Scientist: The site has a phenylalanine on a helix, near arginine and glutamate side chains. The target is a YpoC-like domain-containing protein from Alkalihalophilus, possibly just one domain of it.

Its sequence is: MKYSLPSNFRCEPFYNRSQSIVICSDDKPFERRLLSSYFYYDITEEERPWENPASFLPQMFVLWREREAELRSFFQKRDGKNGRMLMIAMTAVFIDALFWLNKKKVGQLQDIEAAAARLKHKPVNIEERLRFILIKPESYHSFTQLRALMNELEKLTARSKAMGEL

The starting 77-residue minibinder is: MSKEEKEIIEKFFDDLAIENVDEFLDFMEKRGYSSEEAVKILEEFVEDFKKKEPFVKEVIKDQEKFLKKLKKEAKKR

Predicted structure:
């Protein structure tokens, strides 16, 4: 099944504002879909992970741990192109995990930093910290910030699970 | 700090994992800066960064750690 990229998802750095993109539904594993088509589940509404985030968030943190090592390698090798590509993908994964923890899908990417700031469960100063990454995802400093945000999100998820809210 | 100097430091932090102070000193020397000048420029960069981006505390902490190591290593050169 094919999905046209909705206009409310046509935001840099994730998608080009000026081009139509088609998202293809296929039999890829969950993790590969997240990396190949940013916000795939929010756009297609397949599986609706925000309705049962406990079934999906642990896999996303495992994915992060694996890709964190890969990102470090790209920065050590000065592979800026692949580093930027993976930073953008993992920032999209972070945003998905953050919203799904709050039992919400990502509805649009315009002003996503401000939308994140309105969430109940979120890292402190999320608006400013996410903006920092989105302005220059290729920066090693953006990688440092994403690492911090992912660690904080995992702690928030564990707390929500322990309190029976997940 | 000049606009040119800021761009040089930003390019360094864009391209490299920041754990090797010798790489930074070599990077700056290639561009005509002594070790002493490189330390001073980075100090100014970090202070300006802290004023402009106070909410990215983990980044600031990494920069300050790197600067401390750089000062120690630059004295050996």
């Amino acid at each position: 099944m094919k999905y046209s990229l909705p206009s409310n998802f046509r935001c840099e750095p994730f998608y080009n504002r000026s081009q139509s993109i088609v998202i293809c539904s296929d039999d890829k594993p969950f993790e590969r879909r997240l990396l190949s088509s940013y916000f795939y589940y929010d756009i297609t509404e397949e599986e609706r992970p925000w309705e049962n985030p406990a079934s999906f968030l642990p896999q996303m943190f495992v994915l992060w741990r694996e890709r964190e090592a890969e990102l470090r390698s790209f920065f050590q090798k000065r592979d800026g192109k692949n580093g930027r590509m993976l930073m953008i993908a993992m920032t999209a994964v972070f945003i998905d995990a953050l919203f799904w923890l709050n039992k919400k899908k990502v509805g649009q990417l315009q002003d996503i930093e401000a939308a994140a700031a309105r969430l109940k469960h979120k890292p402190v100063n999320i608006e400013e910290r996410l903006r920092f990454i989105l302005i220059k995802p290729e920066s090693y400093h953006s990688f440092t910030q994403l690492r911090a945000l992912m660690n904080e999100l995992e702690k928030l998820t564990a707390r929500s699970k322990a309190m029976g809210e997940l | 700090m000049s606009k040119e100097e800021k761009e040089i430091i930003e390019k360094f932090f864009d391209d490299l994992a920041i754990e090797n102070v010798d790489e930074f000193l070599d990077f700056m020397e290639k561009r005509g800066y002594s070790s002493e000048e490189a330390v001073k420029i980075l100090e100014e960069f970090v202070e300006d960064f802290k004023k402009k981006e106070p909410f990215v505390k983990e980044v600031i902490k990494d920069q300050e750690k790197f600067l401390k190591k750089l000062k120690k290593e630059a004295k050996k050169r």

How does the binder meet that ring?

Colleague: Its Phe49, Glu53, Val56 and Val59 surround the ring, the target's Phe132. All structures and outcomes here are computed, not measured. Residues we mention below 70 are the binder's, and those above are the target's.

Scientist: What does the first step, p.Phe55Tyr + p.Glu58Ser, do?

Colleague: The predicted effect is strongly negative. Loop residue Phe55 lies against Asn125 and Glu128, and Glu58 in helix 4 pairs with Arg129. The variant has no reliable placement, and either the added hydroxyl or the lost charge could be responsible.

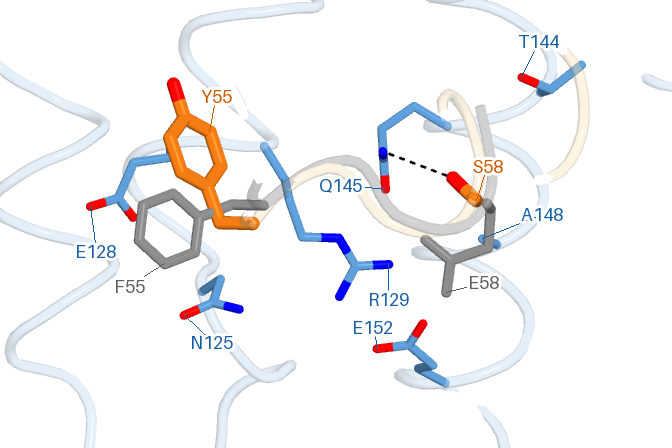
p.Phe55Tyr + p.Glu58Ser near Asn125, Glu128 and Arg129, with old side chains gray, new ones orange and target residues blue. Each close-up shows one of several predicted models, with close polar atoms joined by dashes; the text counts only contacts that most of the models share.

Scientist: And p.Asp15Ser + p.Ala17Pro?

Colleague: The modelled interface improves, making this the parent sequence, the best so far. Ser15 in helix 1 only grazes the target, while Pro17 adds Gln76 to alanine's contact with Tyr140. Proline may stiffen its loop, but the contributions aren't separated.

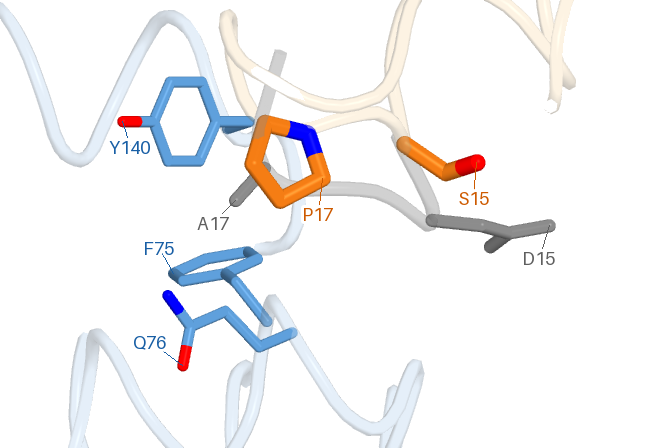
p.Asp15Ser + p.Ala17Pro beside Phe75, Gln76 and Tyr140.

Scientist: What about p.Pro17Trp + p.Asp62Ala?

Colleague: It ranks lower. Tryptophan reaches Phe75 but leaves Tyr140, and position 62 in helix 4 only brushes Thr144 either way. Leaving Tyr140 may be costly, though alanine could contribute.

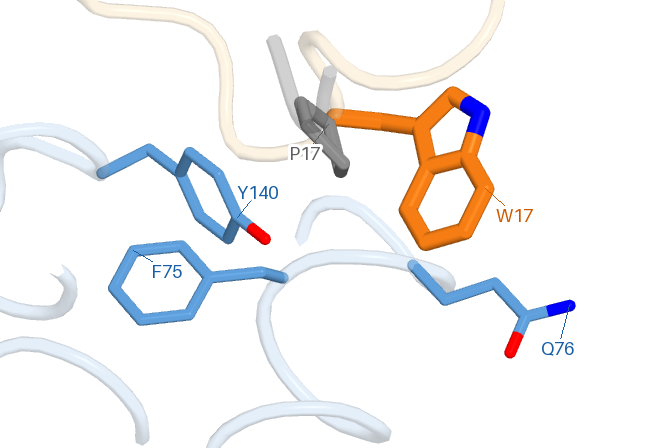
p.Pro17Trp with Phe75, Gln76 and Tyr140.

Scientist: How does p.Glu53Ile fare?

Colleague: Computed binding falls sharply. Glu53 rests against Phe132, so a hydrophobic replacement sounds suitable, yet no dependable complex emerges. Perhaps this loop cannot accommodate a beta-branched side chain.

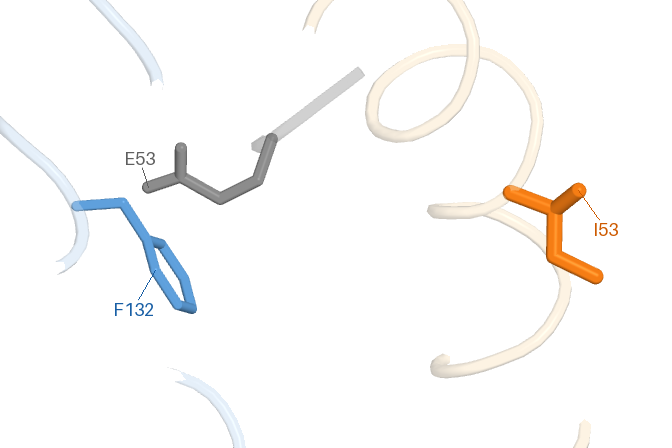
p.Glu53Ile near Phe132, overlaid on the parent's pose.

Scientist: And p.Ser15Phe + p.Pro17Trp?

Colleague: The pair is predicted to be highly deleterious. The binder's position becomes uncertain, possibly because two large rings crowd the space by Phe75 and Tyr140.

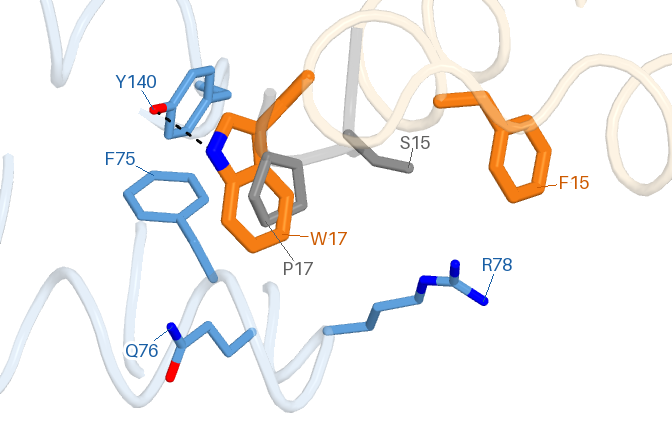
p.Ser15Phe + p.Pro17Trp near Phe75, Gln76, Arg78 and Tyr140.

Scientist: What happens with p.Ser15Ala?

Colleague: Computed binding goes down. Alanine touches Arg78, whereas serine only skims Phe75 and Tyr140. The contacts don't explain the drop, though the hydroxyl may support the local conformation.

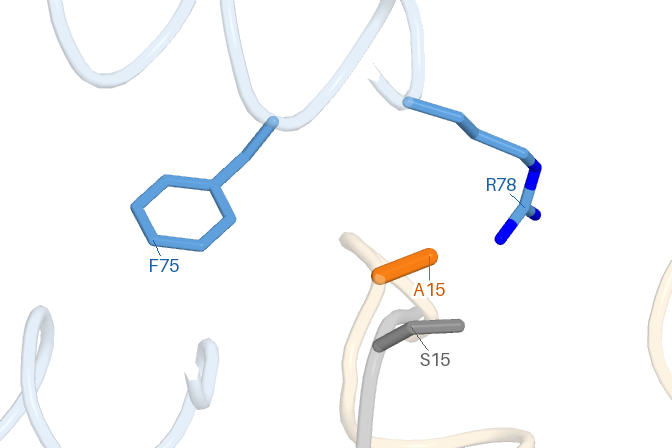
p.Ser15Ala beside Phe75 and Arg78.

Scientist: What about p.Asn20Gln?

Colleague: The predicted effect is positive, and it joins the parent sequence. Asn20, in a loop, has no consistent partner. Glutamine, one methylene longer, hydrogen-bonds to Arg78 and the Gln76 backbone. That reach apparently outweighs losing the Glu23 salt bridge to Arg78.

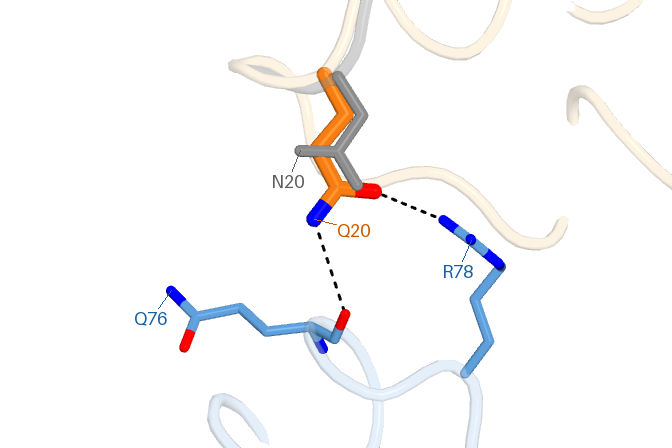
p.Asn20Gln with Gln76 and Arg78.

Scientist: And p.Phe55Asn?

Colleague: The modelled interface deteriorates badly. Asparagine still touches Asn125 and hydrogen-bonds to Glu128, but nearby Glu53 loses Phe132 and Val56 loses Arg129. A small amide seems a poor substitute for the ring's broad surface.

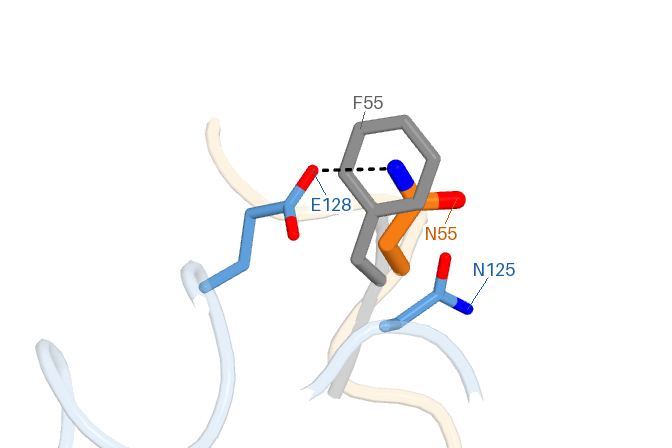
p.Phe55Asn with Asn125 and Glu128.

Scientist: Next door, what does p.Val56Leu do?

Colleague: It ranks higher and is carried forward. Both residues lie against Arg129 and Phe132 from the loop. Leucine's extra length may fill that space better, even though Val59 loses Phe132.

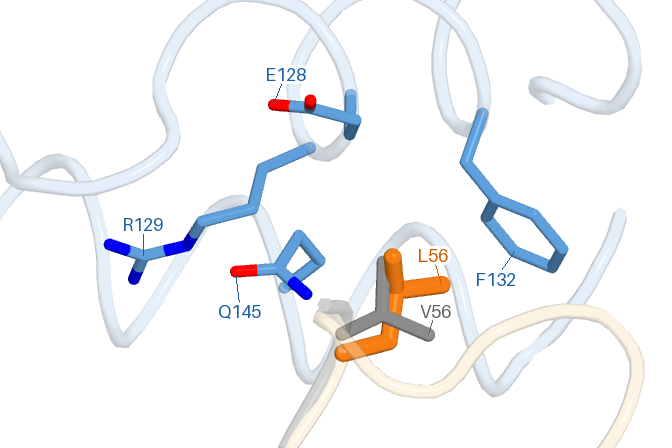
p.Val56Leu among Glu128, Arg129, Phe132 and Gln145.

Scientist: How about p.Asp62His?

Colleague: It is predicted to be neutral, so the parent sequence stands. Asp62 now hydrogen-bonds to Thr144, and histidine exchanges that for contact with the Tyr140 ring, apparently an even trade.

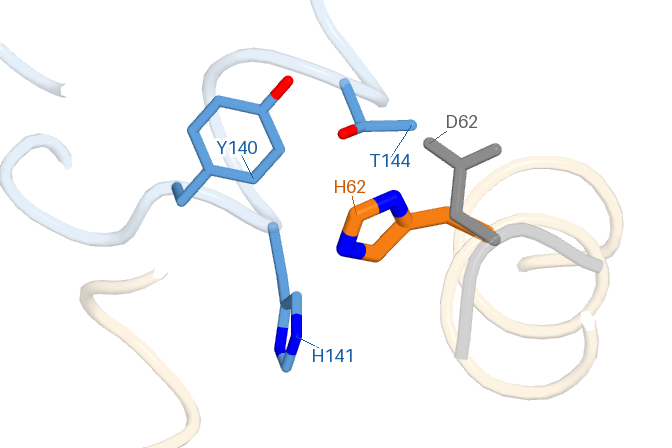
p.Asp62His near Tyr140, His141 and Thr144.

Scientist: What does p.Phe55Asn do with Leu56 present?

Colleague: Again it ranks far lower. The hydrogen bond to Glu128 forms and Glu53 gains a salt bridge to Arg131, but Phe13 and Asp14 lose His141. New polar contacts don't appear to make up for the ring.

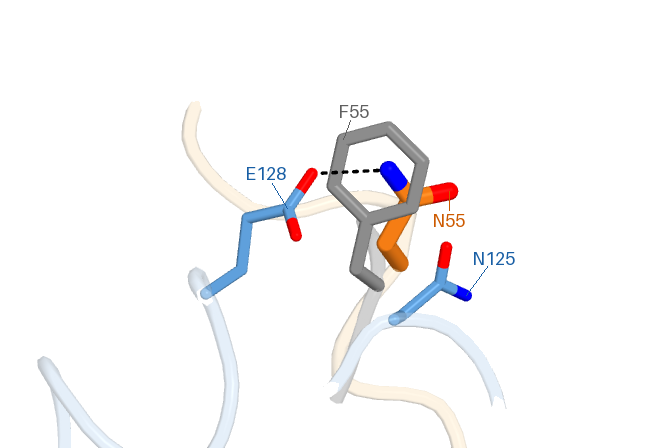
p.Phe55Asn beside Asn125 and Glu128.

Scientist: And the reversion p.Pro17Ala?

Colleague: Computed binding is about level, and proline stays. Alanine keeps Tyr140 but gives up Phe75 and Gln76, while Gln20 loses its bond to Arg78. Those contacts look dispensable here, hinting that Ser15 mattered in the earlier pair.

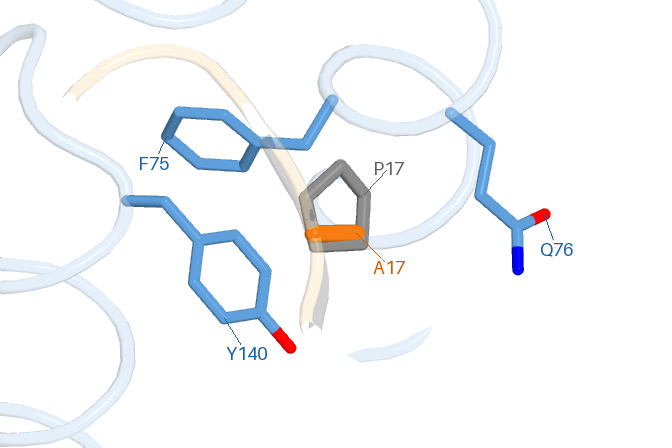
p.Pro17Ala with Phe75, Gln76 and Tyr140.

Scientist: What about p.Glu53Ile on this parent sequence?

Colleague: The predicted effect is again strongly negative, with no trustworthy docking. Other variants lose the contact between Glu53 and Phe132 without penalty, so I suspect loop shape or polarity instead.

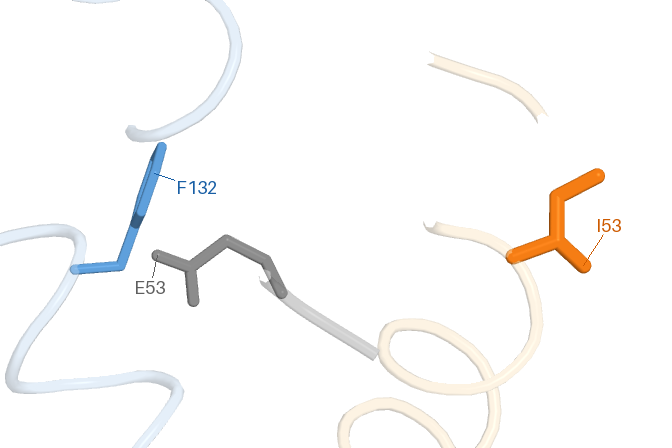
p.Glu53Ile by Phe132, superimposed on the parent's pose.

Scientist: And p.Asp14Glu + p.Asp62His?

Colleague: The combination is predicted to be beneficial and becomes the parent sequence. Glu14 in helix 1 keeps the backbone hydrogen bond with Tyr140, lies against His141 instead of hydrogen-bonding to it, and forms a salt bridge with Lys136. His62 meets Tyr140. Since histidine alone makes little difference, the longer acid probably drives the gain, perhaps with its help.

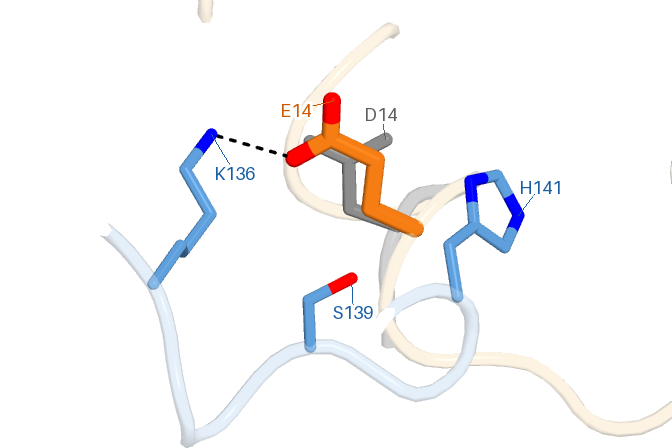
p.Asp14Glu with Lys136, Ser139 and His141.

Scientist: What does p.Glu14Asp + p.Leu56Phe give?

Colleague: Computed binding drops steeply. Asp14 retains the Lys136 bridge. Phe56 adds contact with Glu128, but Glu58 loses Arg129 and Val59 loses Phe132. Asp14 with His62 was tolerated before, so the ring's bulk is the likelier problem.

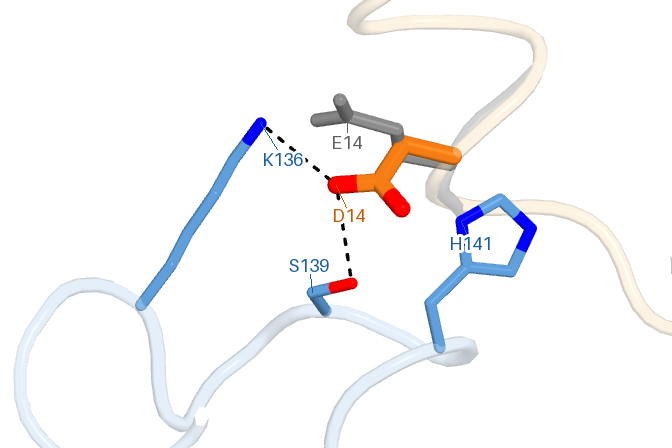
p.Glu14Asp near Lys136, Ser139 and His141.

Scientist: How about p.Pro17Ile + p.Val59His?

Colleague: It ranks much lower, without a credible binding arrangement. Val59 in helix 4 sits between Phe132 and His141, where a polar ring may fit poorly, but isoleucine could also disturb the loop beside Tyr140.

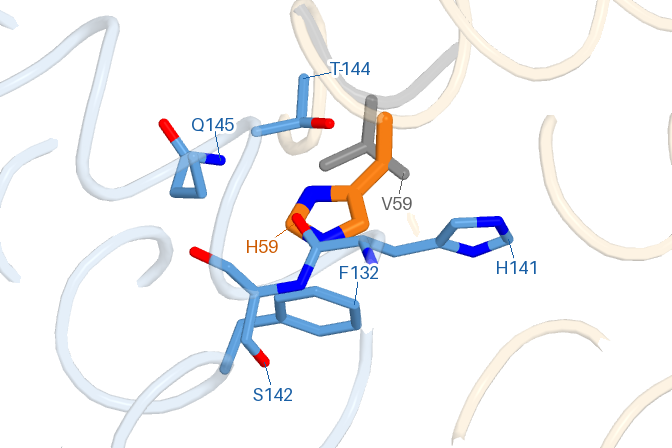
p.Val59His near Phe132, His141 and Thr144, overlaid on the parent's pose.

Scientist: And p.Phe12Ser + p.Leu56Glu?

Colleague: The modelled interface deteriorates severely, leaving the pose unresolved. Phe12 in helix 1 hardly reaches Arg78 but may support the fold. Glutamate would replace leucine's hydrophobic contact with a charge beside Phe132. Either could hurt.

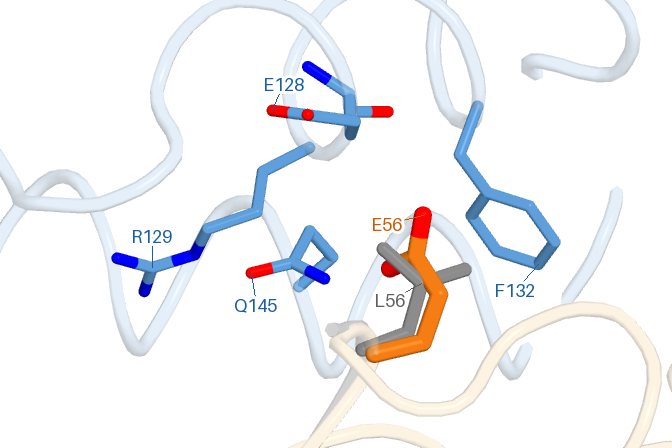
p.Leu56Glu near Glu128, Arg129 and Phe132, superimposed on the parent's pose.

Scientist: What about p.Glu14Phe + p.Leu56Ala?

Colleague: The predicted effect is heavily negative, and no convincing complex forms. Phenylalanine cannot pair electrostatically with Lys136, and alanine offers Arg129 and Phe132 less surface. The two effects can't be disentangled.

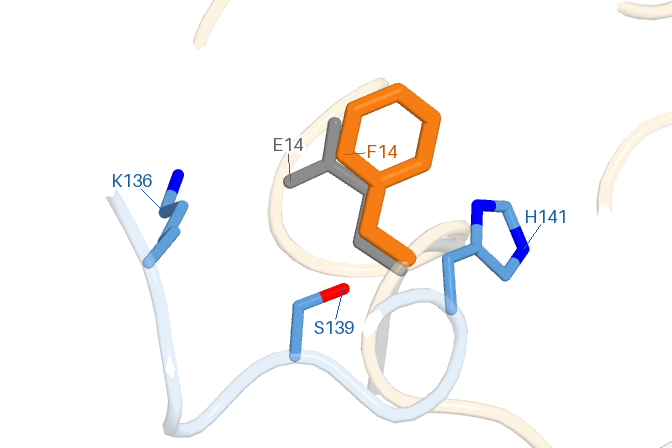
p.Glu14Phe with Lys136, Ser139 and His141.

Scientist: Which design is best overall?

Colleague: The one carrying p.Asp14Glu + p.Asp15Ser + p.Ala17Pro + p.Asn20Gln + p.Val56Leu + p.Asp62His. It ranks far above the start, with a confidently predicted interface.

Its sequence is: MSKEEKEIIEKFFESLPIEQVDEFLDFMEKRGYSSEEAVKILEEFVEDFKKKEPFLKEVIKHQEKFLKKLKKEAKKR

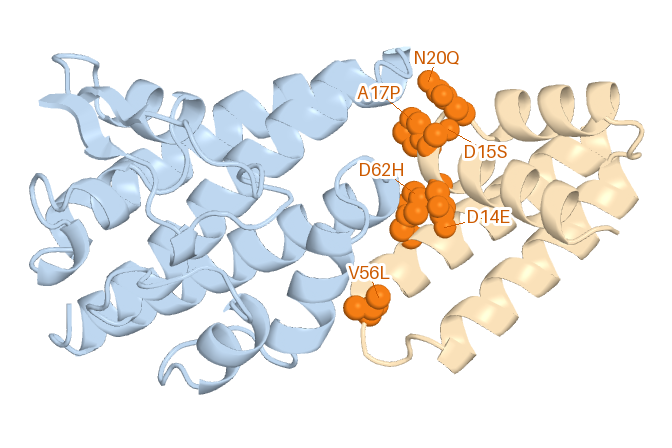
The final complex, with the target pale blue, the binder pale orange and side chains differing from the start as orange spheres.

Scientist: So what does this target want from a binder?

Colleague: The predictions favor hydrophobic cover for Phe132 from Phe49, Leu56 and Val59, flanked by Phe55 against Asn125 and Glu128, and by Glu58 paired with Arg129. Around Tyr140 and His141, the favored design uses Phe13, Gln63 and a Glu14 that reaches Lys136. Serine is preferred to alanine at 15, and glutamine at 20 reaches Gln76 and Arg78. Position 17 accepts proline or alanine, and 62 aspartate or histidine.

The predictions disfavor isoleucine at 53 and asparagine at 55. From paired mutations, and so less certainly, they also argue against bulk at 15 or 17, histidine at 59, and aromatic, charged or very small side chains at 56.